The surface to keep in mind is an exposed strand edge, with a largely hydrophobic patch running from it to a neighbouring helix. It belongs to our target, a TIR domain-containing protein from Enterobacteriaceae, and a 93-residue minibinder covered it. Every structure and binding outcome you will meet here was predicted by computer, not measured.

Here is the target: MNLFISYTMNDGIITIEKLHSLKYFLDKKHNVFIHAIESKKRNIGQEEVIQELINSDVIILLFTEGCLNSRWVNLELEIGNHCNIPIITVDAKNSTFDKS

And here is the starting binder: QKFLRIDLKINLKDKDTGEIKKFKFTILFPKSKDGNSEEDKKAMKKAFEAFLSLLQNFVYAVITPKQIKKIEDKFEKVLKNGKNSTITLDLTN

The predicted pose of the binder on its target:
Amino acid sequence: MNLFISYTMNDGIITIEKLHSLKYFLDKKHNVFIHAIESKKRNIGQEEVIQELINSDVIILLFTEGCLNSRWVNLELEIGNHCNIPIITVDAKNSTFDKS
Amino acid sequence: QKFLRIDLKINLKDKDTGEIKKFKFTILFPKSKDGNSEEDKKAMKKAFEAFLSLLQNFVYAVITPKQIKKIEDKFEKVLKNGKNSTITLDLTN
Repeated sequence: MNLFISYTMNDGIITIEKLHSLKYFLDKKHNVFIHAIESKKRNIGQEEVIQELINSDVIILLFTEGCLNSRWVNLELEIGNHCNIPIITVDAKNSTFDKS
Repeated sequence: QKFLRIDLKINLKDKDTGEIKKFKFTILFPKSKDGNSEEDKKAMKKAFEAFLSLLQNFVYAVITPKQIKKIEDKFEKVLKNGKNSTITLDLTN
């Protein structure tokens, strides 16, 4: 399946290391899109991010309090709702993405 | 109602430490008015498969085929019921 990961790094809870760990695990069965990882590999514009979102099978929101004030997260959720894409919210403040 | 909400509370046992770990997920998936369309079943199946992958990532315990079937049956029951639900799973065994 195509999985779109929605998150913010603005509150310092979600880190690039945690995102790499999550992608490594989920990529065994799925195609995982994480903007922060893709943008290190290539120049990726807003249009391409929106296309990845629209074509996703599931949106995974890594919820932290910083998400409430993130324009990107709110836009992604609005688009997902409009496109009738399932959304899974994980409380990422109290959950680990790695083996710690 | 355009979406059906499932709240999940999961108890797992860390196989290395024996510690009970608690996880919380919320799933919103699209639902037609009838709740049994092929689109509804496909959306539920997608959400269930993604949830299992996340559950395996956040816990280091093996989830048995019996446990997977039990969770799937609960998801299907929620879709048929058509009401927002809370599922508590005790997977400590």

The binder's second strand paired with the target's I87 and T89, while its first helix lay across target V58, I60 and F25. Each mutant was compared with the best design so far, which I'll call the incumbent.

## Mutant 1: F51Y

In the presence of F51Y, predicted binding appeared greatly diminished. Either ring at this helix position only grazed target I88, though binder F58 lost its contact with target T96. That hardly explains so large a drop; perhaps the added hydroxyl disturbed the binder's own packing.

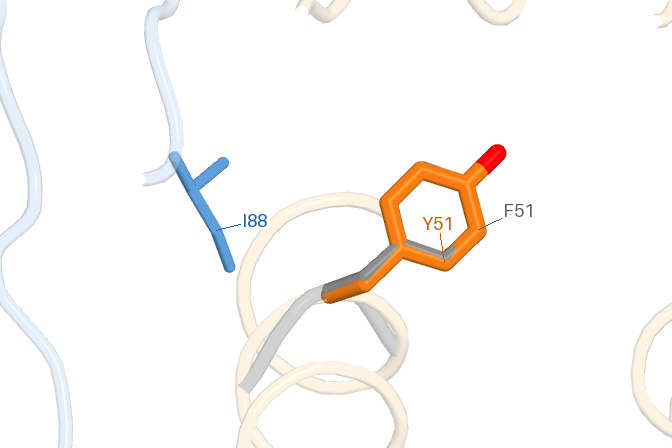
F51Y beside target I88, with the old side chain gray, the new one orange and target residues blue. Dashes in these pictures mark polar contacts in a single prediction; the text goes by what most predictions agree on, which may be fewer bonds.

## Mutant 2: K2R, A47G, L54R

The predicted outcome of K2R, A47G and L54R together was a heavy loss. No reliable pose emerged. Binder K2 and A47 had only brushed the target, whereas L54, on the helix, had rested against target I60 and I88. I suspect the charge introduced into that greasy patch, although glycine can also weaken a helix.

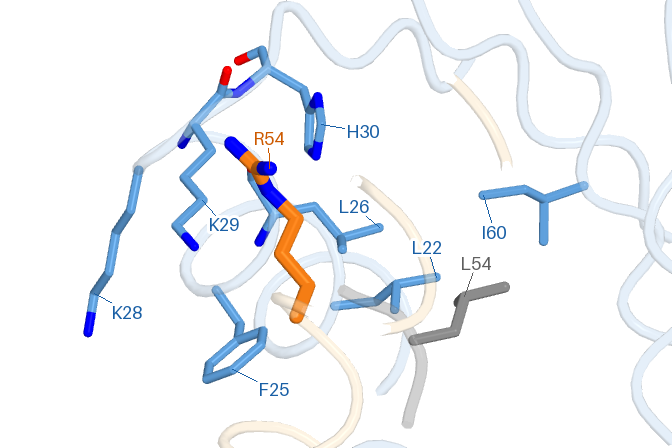
L54R laid onto the earlier pose, near target L22, F25, L26 and I60.

## Mutant 3: P30F

If P30F were made, binding would probably be severely compromised. Proline on the binder's second strand had nestled against target N84 and P86. Phenylalanine found no stable partner, the pose shifted, and contacts with target N81 and T96 disappeared. This corner seemed to suit a compact, rigid residue.

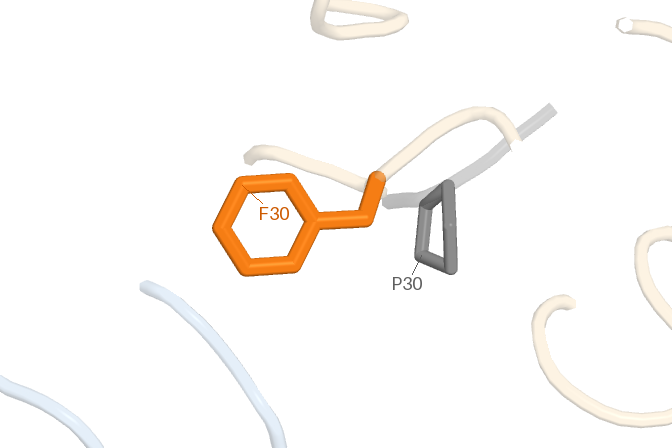
P30F, with the old binder laid onto the new pose and no target residue near enough to draw.

## Mutant 4: F29M

Between the incumbent and the F29M mutant, the better predicted binder was the mutant. This strand position went from packing against target P86 to just skimming it, so the contacts don't account for the gain. F29M was carried forward in the new incumbent.

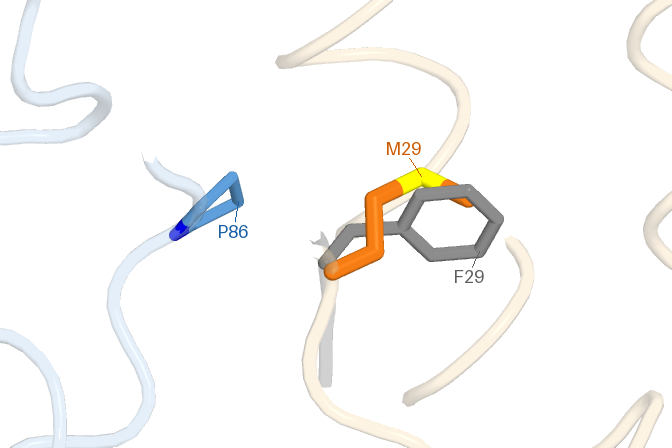
F29M beside target P86.

## Mutant 5: F25H

With F25H in the binder's second strand, modelled binding appeared sharply diminished. Histidine still lay against target V90, as phenylalanine had, and binder L54 even picked up target L26. Presumably the smaller, more polar ring was a poorer companion for valine, or for the binder's own core.

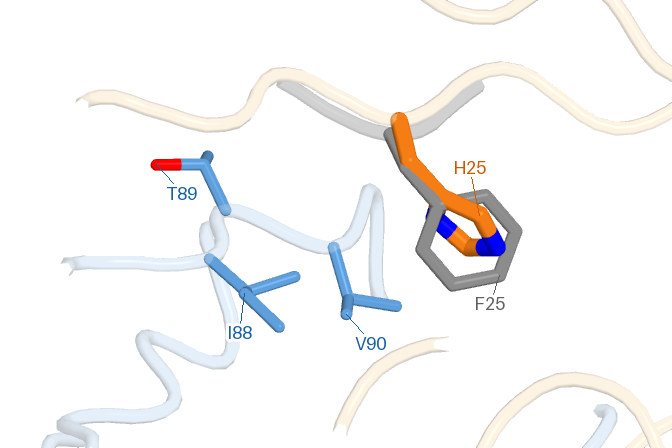
Binder F25H near target I88, T89 and V90.

## Mutant 6: A50K

The computed outcome of A50K was a large loss. Alanine on the helix had sat against target V58. Lysine kept that contact, reached target M1 and hydrogen-bonded to the backbone of target D57. But the pose moved, pulling binder I27 off target I88 and loosening binder K46 from M1 and D57. There was probably too little room for a long side chain.

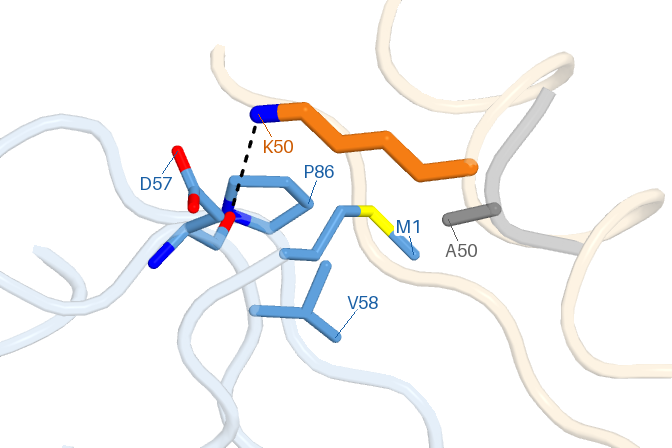
A50K, with the old binder laid onto the new pose, near target M1, D57, V58 and P86.

## Mutant 7: M29H, Q56V, F58Y

If M29H, Q56V and F58Y were made together, binding would probably be compromised. On the strand, histidine packed against target N84 and P86, which binder P30 gave up. On the helix, valine lost glutamine's contact with target F25, and tyrosine kept target F97 but traded V90 and T96 for S21 and L22. Any of the three could have been responsible.

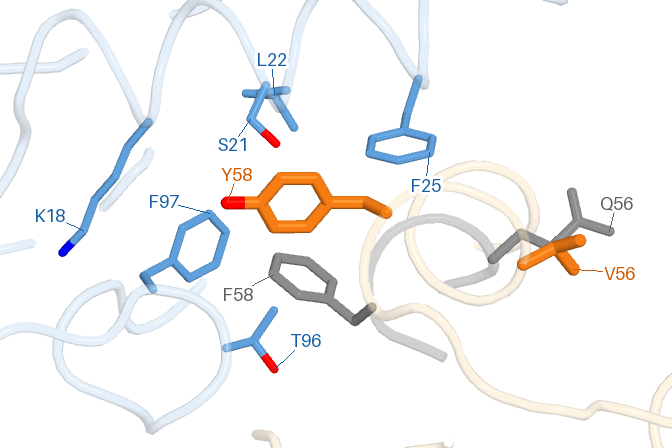
F58Y and Q56V, with the old binder laid onto the new pose, near target S21, L22, F25, T96 and F97.

## Mutant 8: F3H, K46R, N57F

Of the incumbent and the mutant with F3H, K46R and N57F, the mutant was predicted to bind better. Histidine in the first strand eased away from target N81. Arginine on the helix kept target M1 and D57, exchanging a salt bridge for a hydrogen bond to the D57 backbone.

Now look at binder position 57. Asparagine had touched only target F25; phenylalanine spread across target S21, L22, F25 and F97, and its backbone bonded to target K99. Covering that hydrophobic surface plausibly helped, though this mutant cannot assign the credit. All three mutations entered the incumbent.

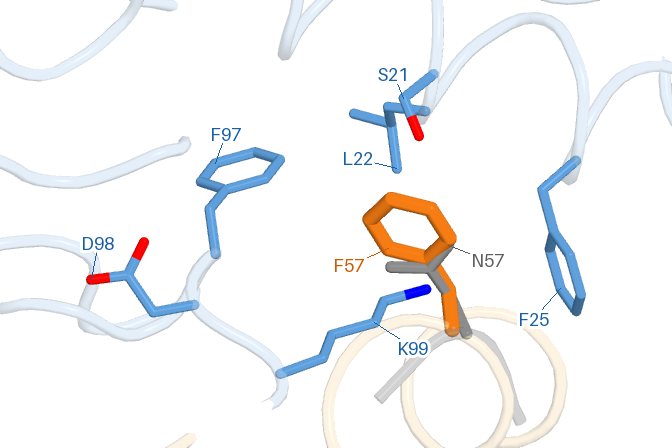
N57F among target S21, L22, F25, F97 and K99.

## Mutant 9: Q56K

In the presence of Q56K, predicted binding appeared unaffected. Both glutamine and lysine leaned from the helix onto target F25, perhaps because either offers the ring a stretch of methylene groups. The incumbent kept Q56.

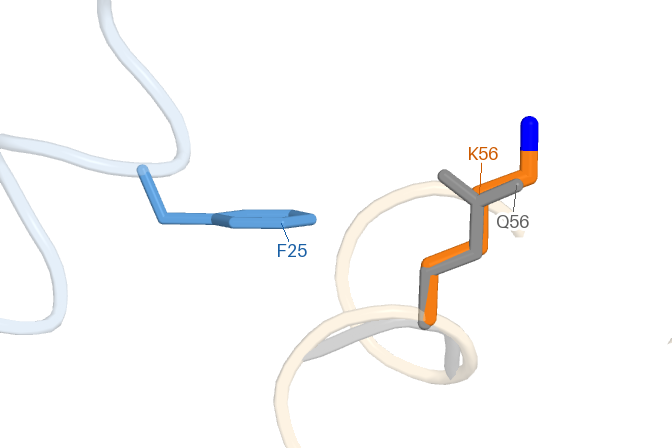
Q56K beside target F25.

## Mutant 10: R46K

The predicted outcome of reverting with R46K was essentially no change. Lysine still packed against target M1 and D57, with the salt bridge back in place of the backbone bond. So arginine had probably contributed little to mutant 8's gain, though it stayed in the incumbent.

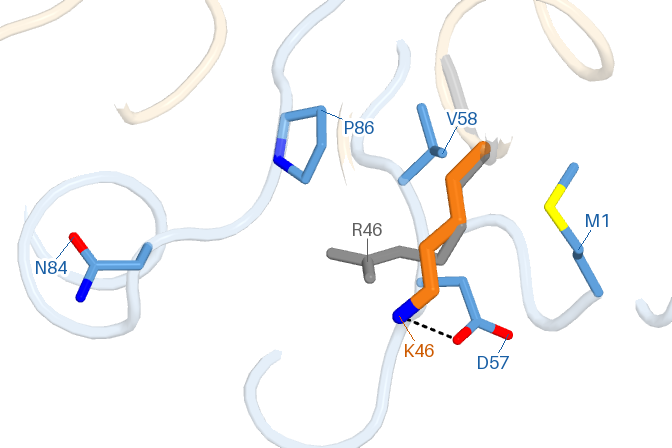
R46K near target M1, D57 and V58.

## Mutant 11: T26Q

If T26Q were made, binding would probably be untouched. This strand position paired with target T89 backbone to backbone, which glutamine did just as threonine had. Binder F57 lost its bond to target K99 at no evident cost. T26 stayed.

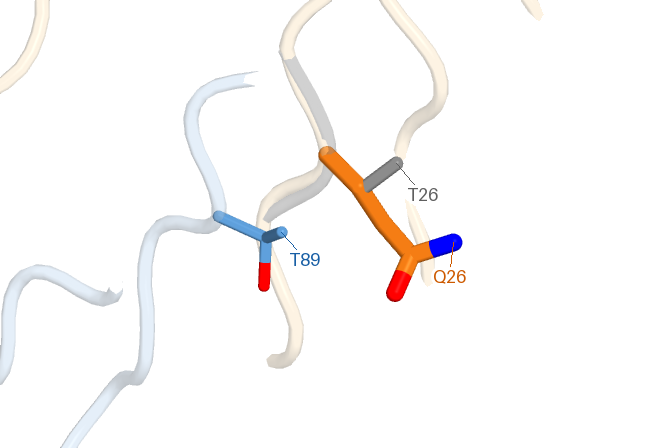
T26Q beside target T89.

## Mutant 12: F23L, E49K, F57D

Between the incumbent and the mutant with F23L, E49K and F57D, the predictions preferred the incumbent. Strand position 23 only grazed target T96 either way. On the helix, E49K broke a salt bridge with target K29. The new aspartate formed its own bridge to K29, but abandoned target S21, L22, F25 and F97. An ion pair may have been poor payment for that packing, although the mutations weren't separated.

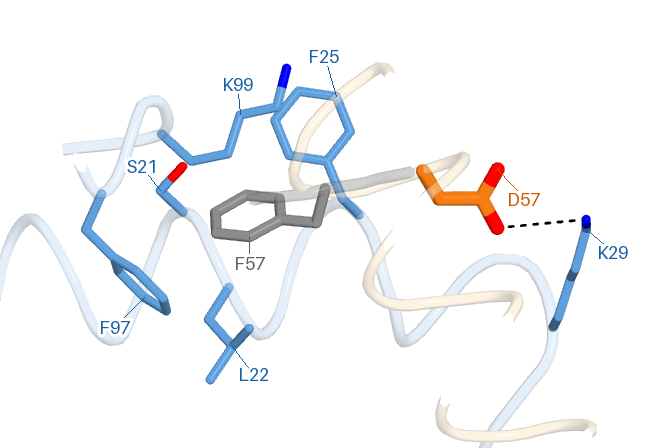
F57D near target L22, F25, K29 and F97.

## Mutant 13: T26I, L28S, F58N

With T26I, L28S and F58N, modelled binding appeared diminished. Both strand positions kept their backbone bonds, to target T89 and I87, though binder K24 unpaired from target D91. Phenylalanine at 58 had touched target L22, V90, T96 and F97; asparagine retained only T96. Vacating that hydrophobic site was a likely cause, but serine may also have weakened the strand.

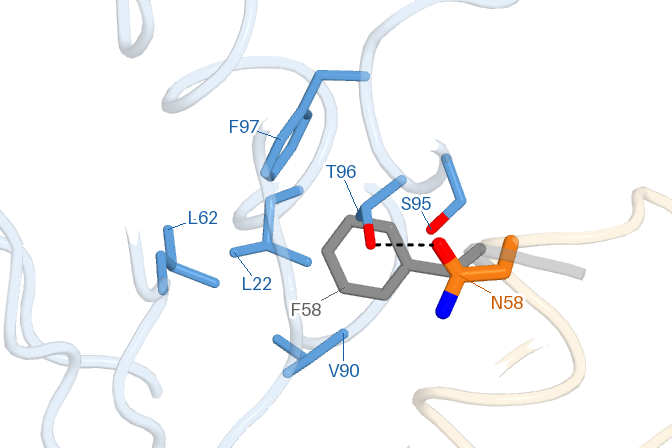
F58N near target L22, V90, T96 and F97.

## Mutant 14: T26K, F57V, F58W

The computed outcome of T26K, F57V and F58W was no real change. Lysine preserved the strand pairing and also packed against target T89. Valine reached only target F25, while tryptophan kept target V90 and F97 and swapped L22 and T96 for L62 and A92. The larger ring may have offset the smaller neighbour. The incumbent stayed.

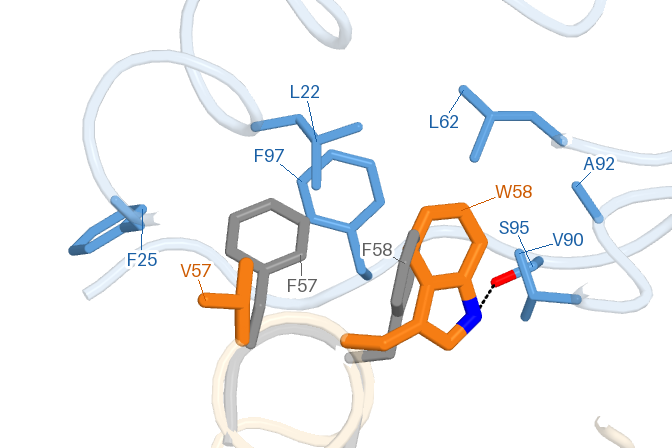
F58W and F57V among target F25, L62, V90, A92 and F97.

## Mutant 15: F58M

If F58M were made, binding would probably be compromised. Methionine held target V90 and T96 but let go of L22 and F97, and binder L54 slid from target I60 and I88 to V90. Because this mutation came alone, it suggested that hydrophobicity wasn't enough here: the breadth of a ring mattered.

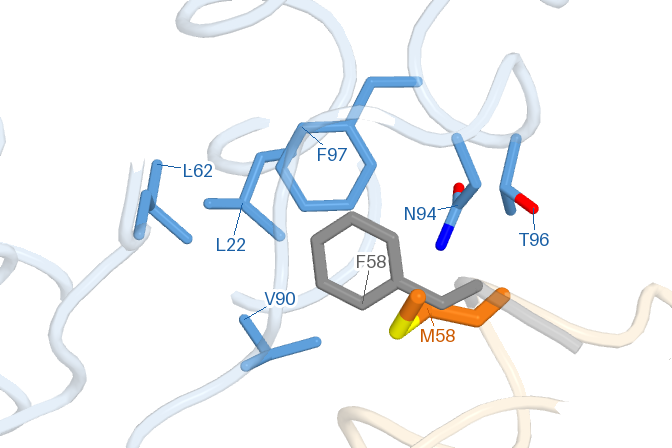
F58M near target L22, V90, T96 and F97.

## Mutant 16: T26I

Of the incumbent and the T26I mutant, neither was the better predicted binder. The backbone pairing with target T89 survived again, and T26 was retained. This also pointed to L28S, F58N or both as the trouble in mutant 13.

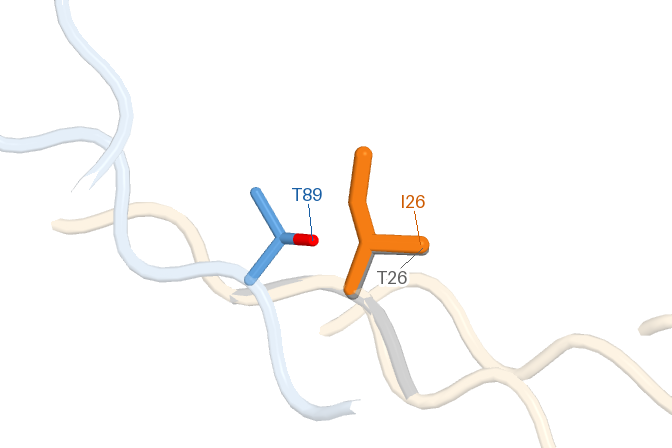
T26I beside target T89.

## What the target wants

The best design overall was mutant 8, carrying F3H, F29M, K46R and N57F. It was predicted to bind far better than the start, with a confidently modelled interface.

Here is its sequence: QKHLRIDLKINLKDKDTGEIKKFKFTILMPKSKDGNSEEDKKAMKRAFEAFLSLLQFFVYAVITPKQIKKIEDKFEKVLKNGKNSTITLDLTN

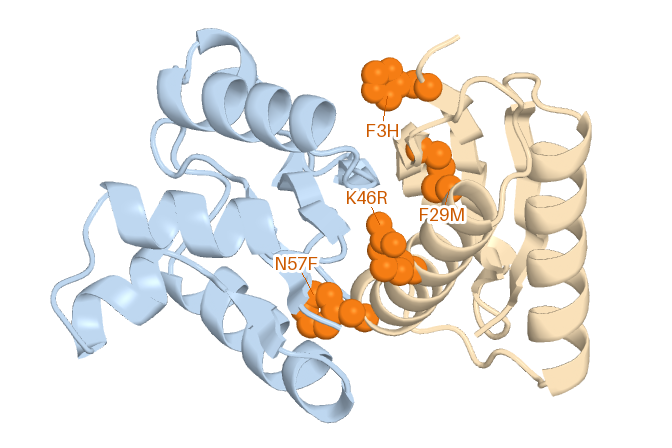
The final complex, target pale blue and binder pale orange, with side chains that differ from the start as orange spheres.

So what should you take home? The predictions favored a strand pairing binder K24, T26 and L28 with target D91, T89 and I87, with side-chain freedom at 26. Along that strand, they favored phenylalanine over histidine at 25, methionine over phenylalanine at 29, and proline at 30.

On the binder's helix, they favored lysine or arginine at 46 facing target D57, a small residue at 50 against target V58, and probably leucine at 54 against target I60 and I88. Position 56 accepted glutamine or lysine. Phenylalanines at 57 and 58 covered target L22, F25, V90 and F97, and a valine and tryptophan pair scored similarly alongside T26K.

They argued against bulk at 30 and 50, tyrosine at 51 and methionine at 58. More tentatively, since those mutations came in groups, they argued against charge at 54 or 57 and polar groups at 58.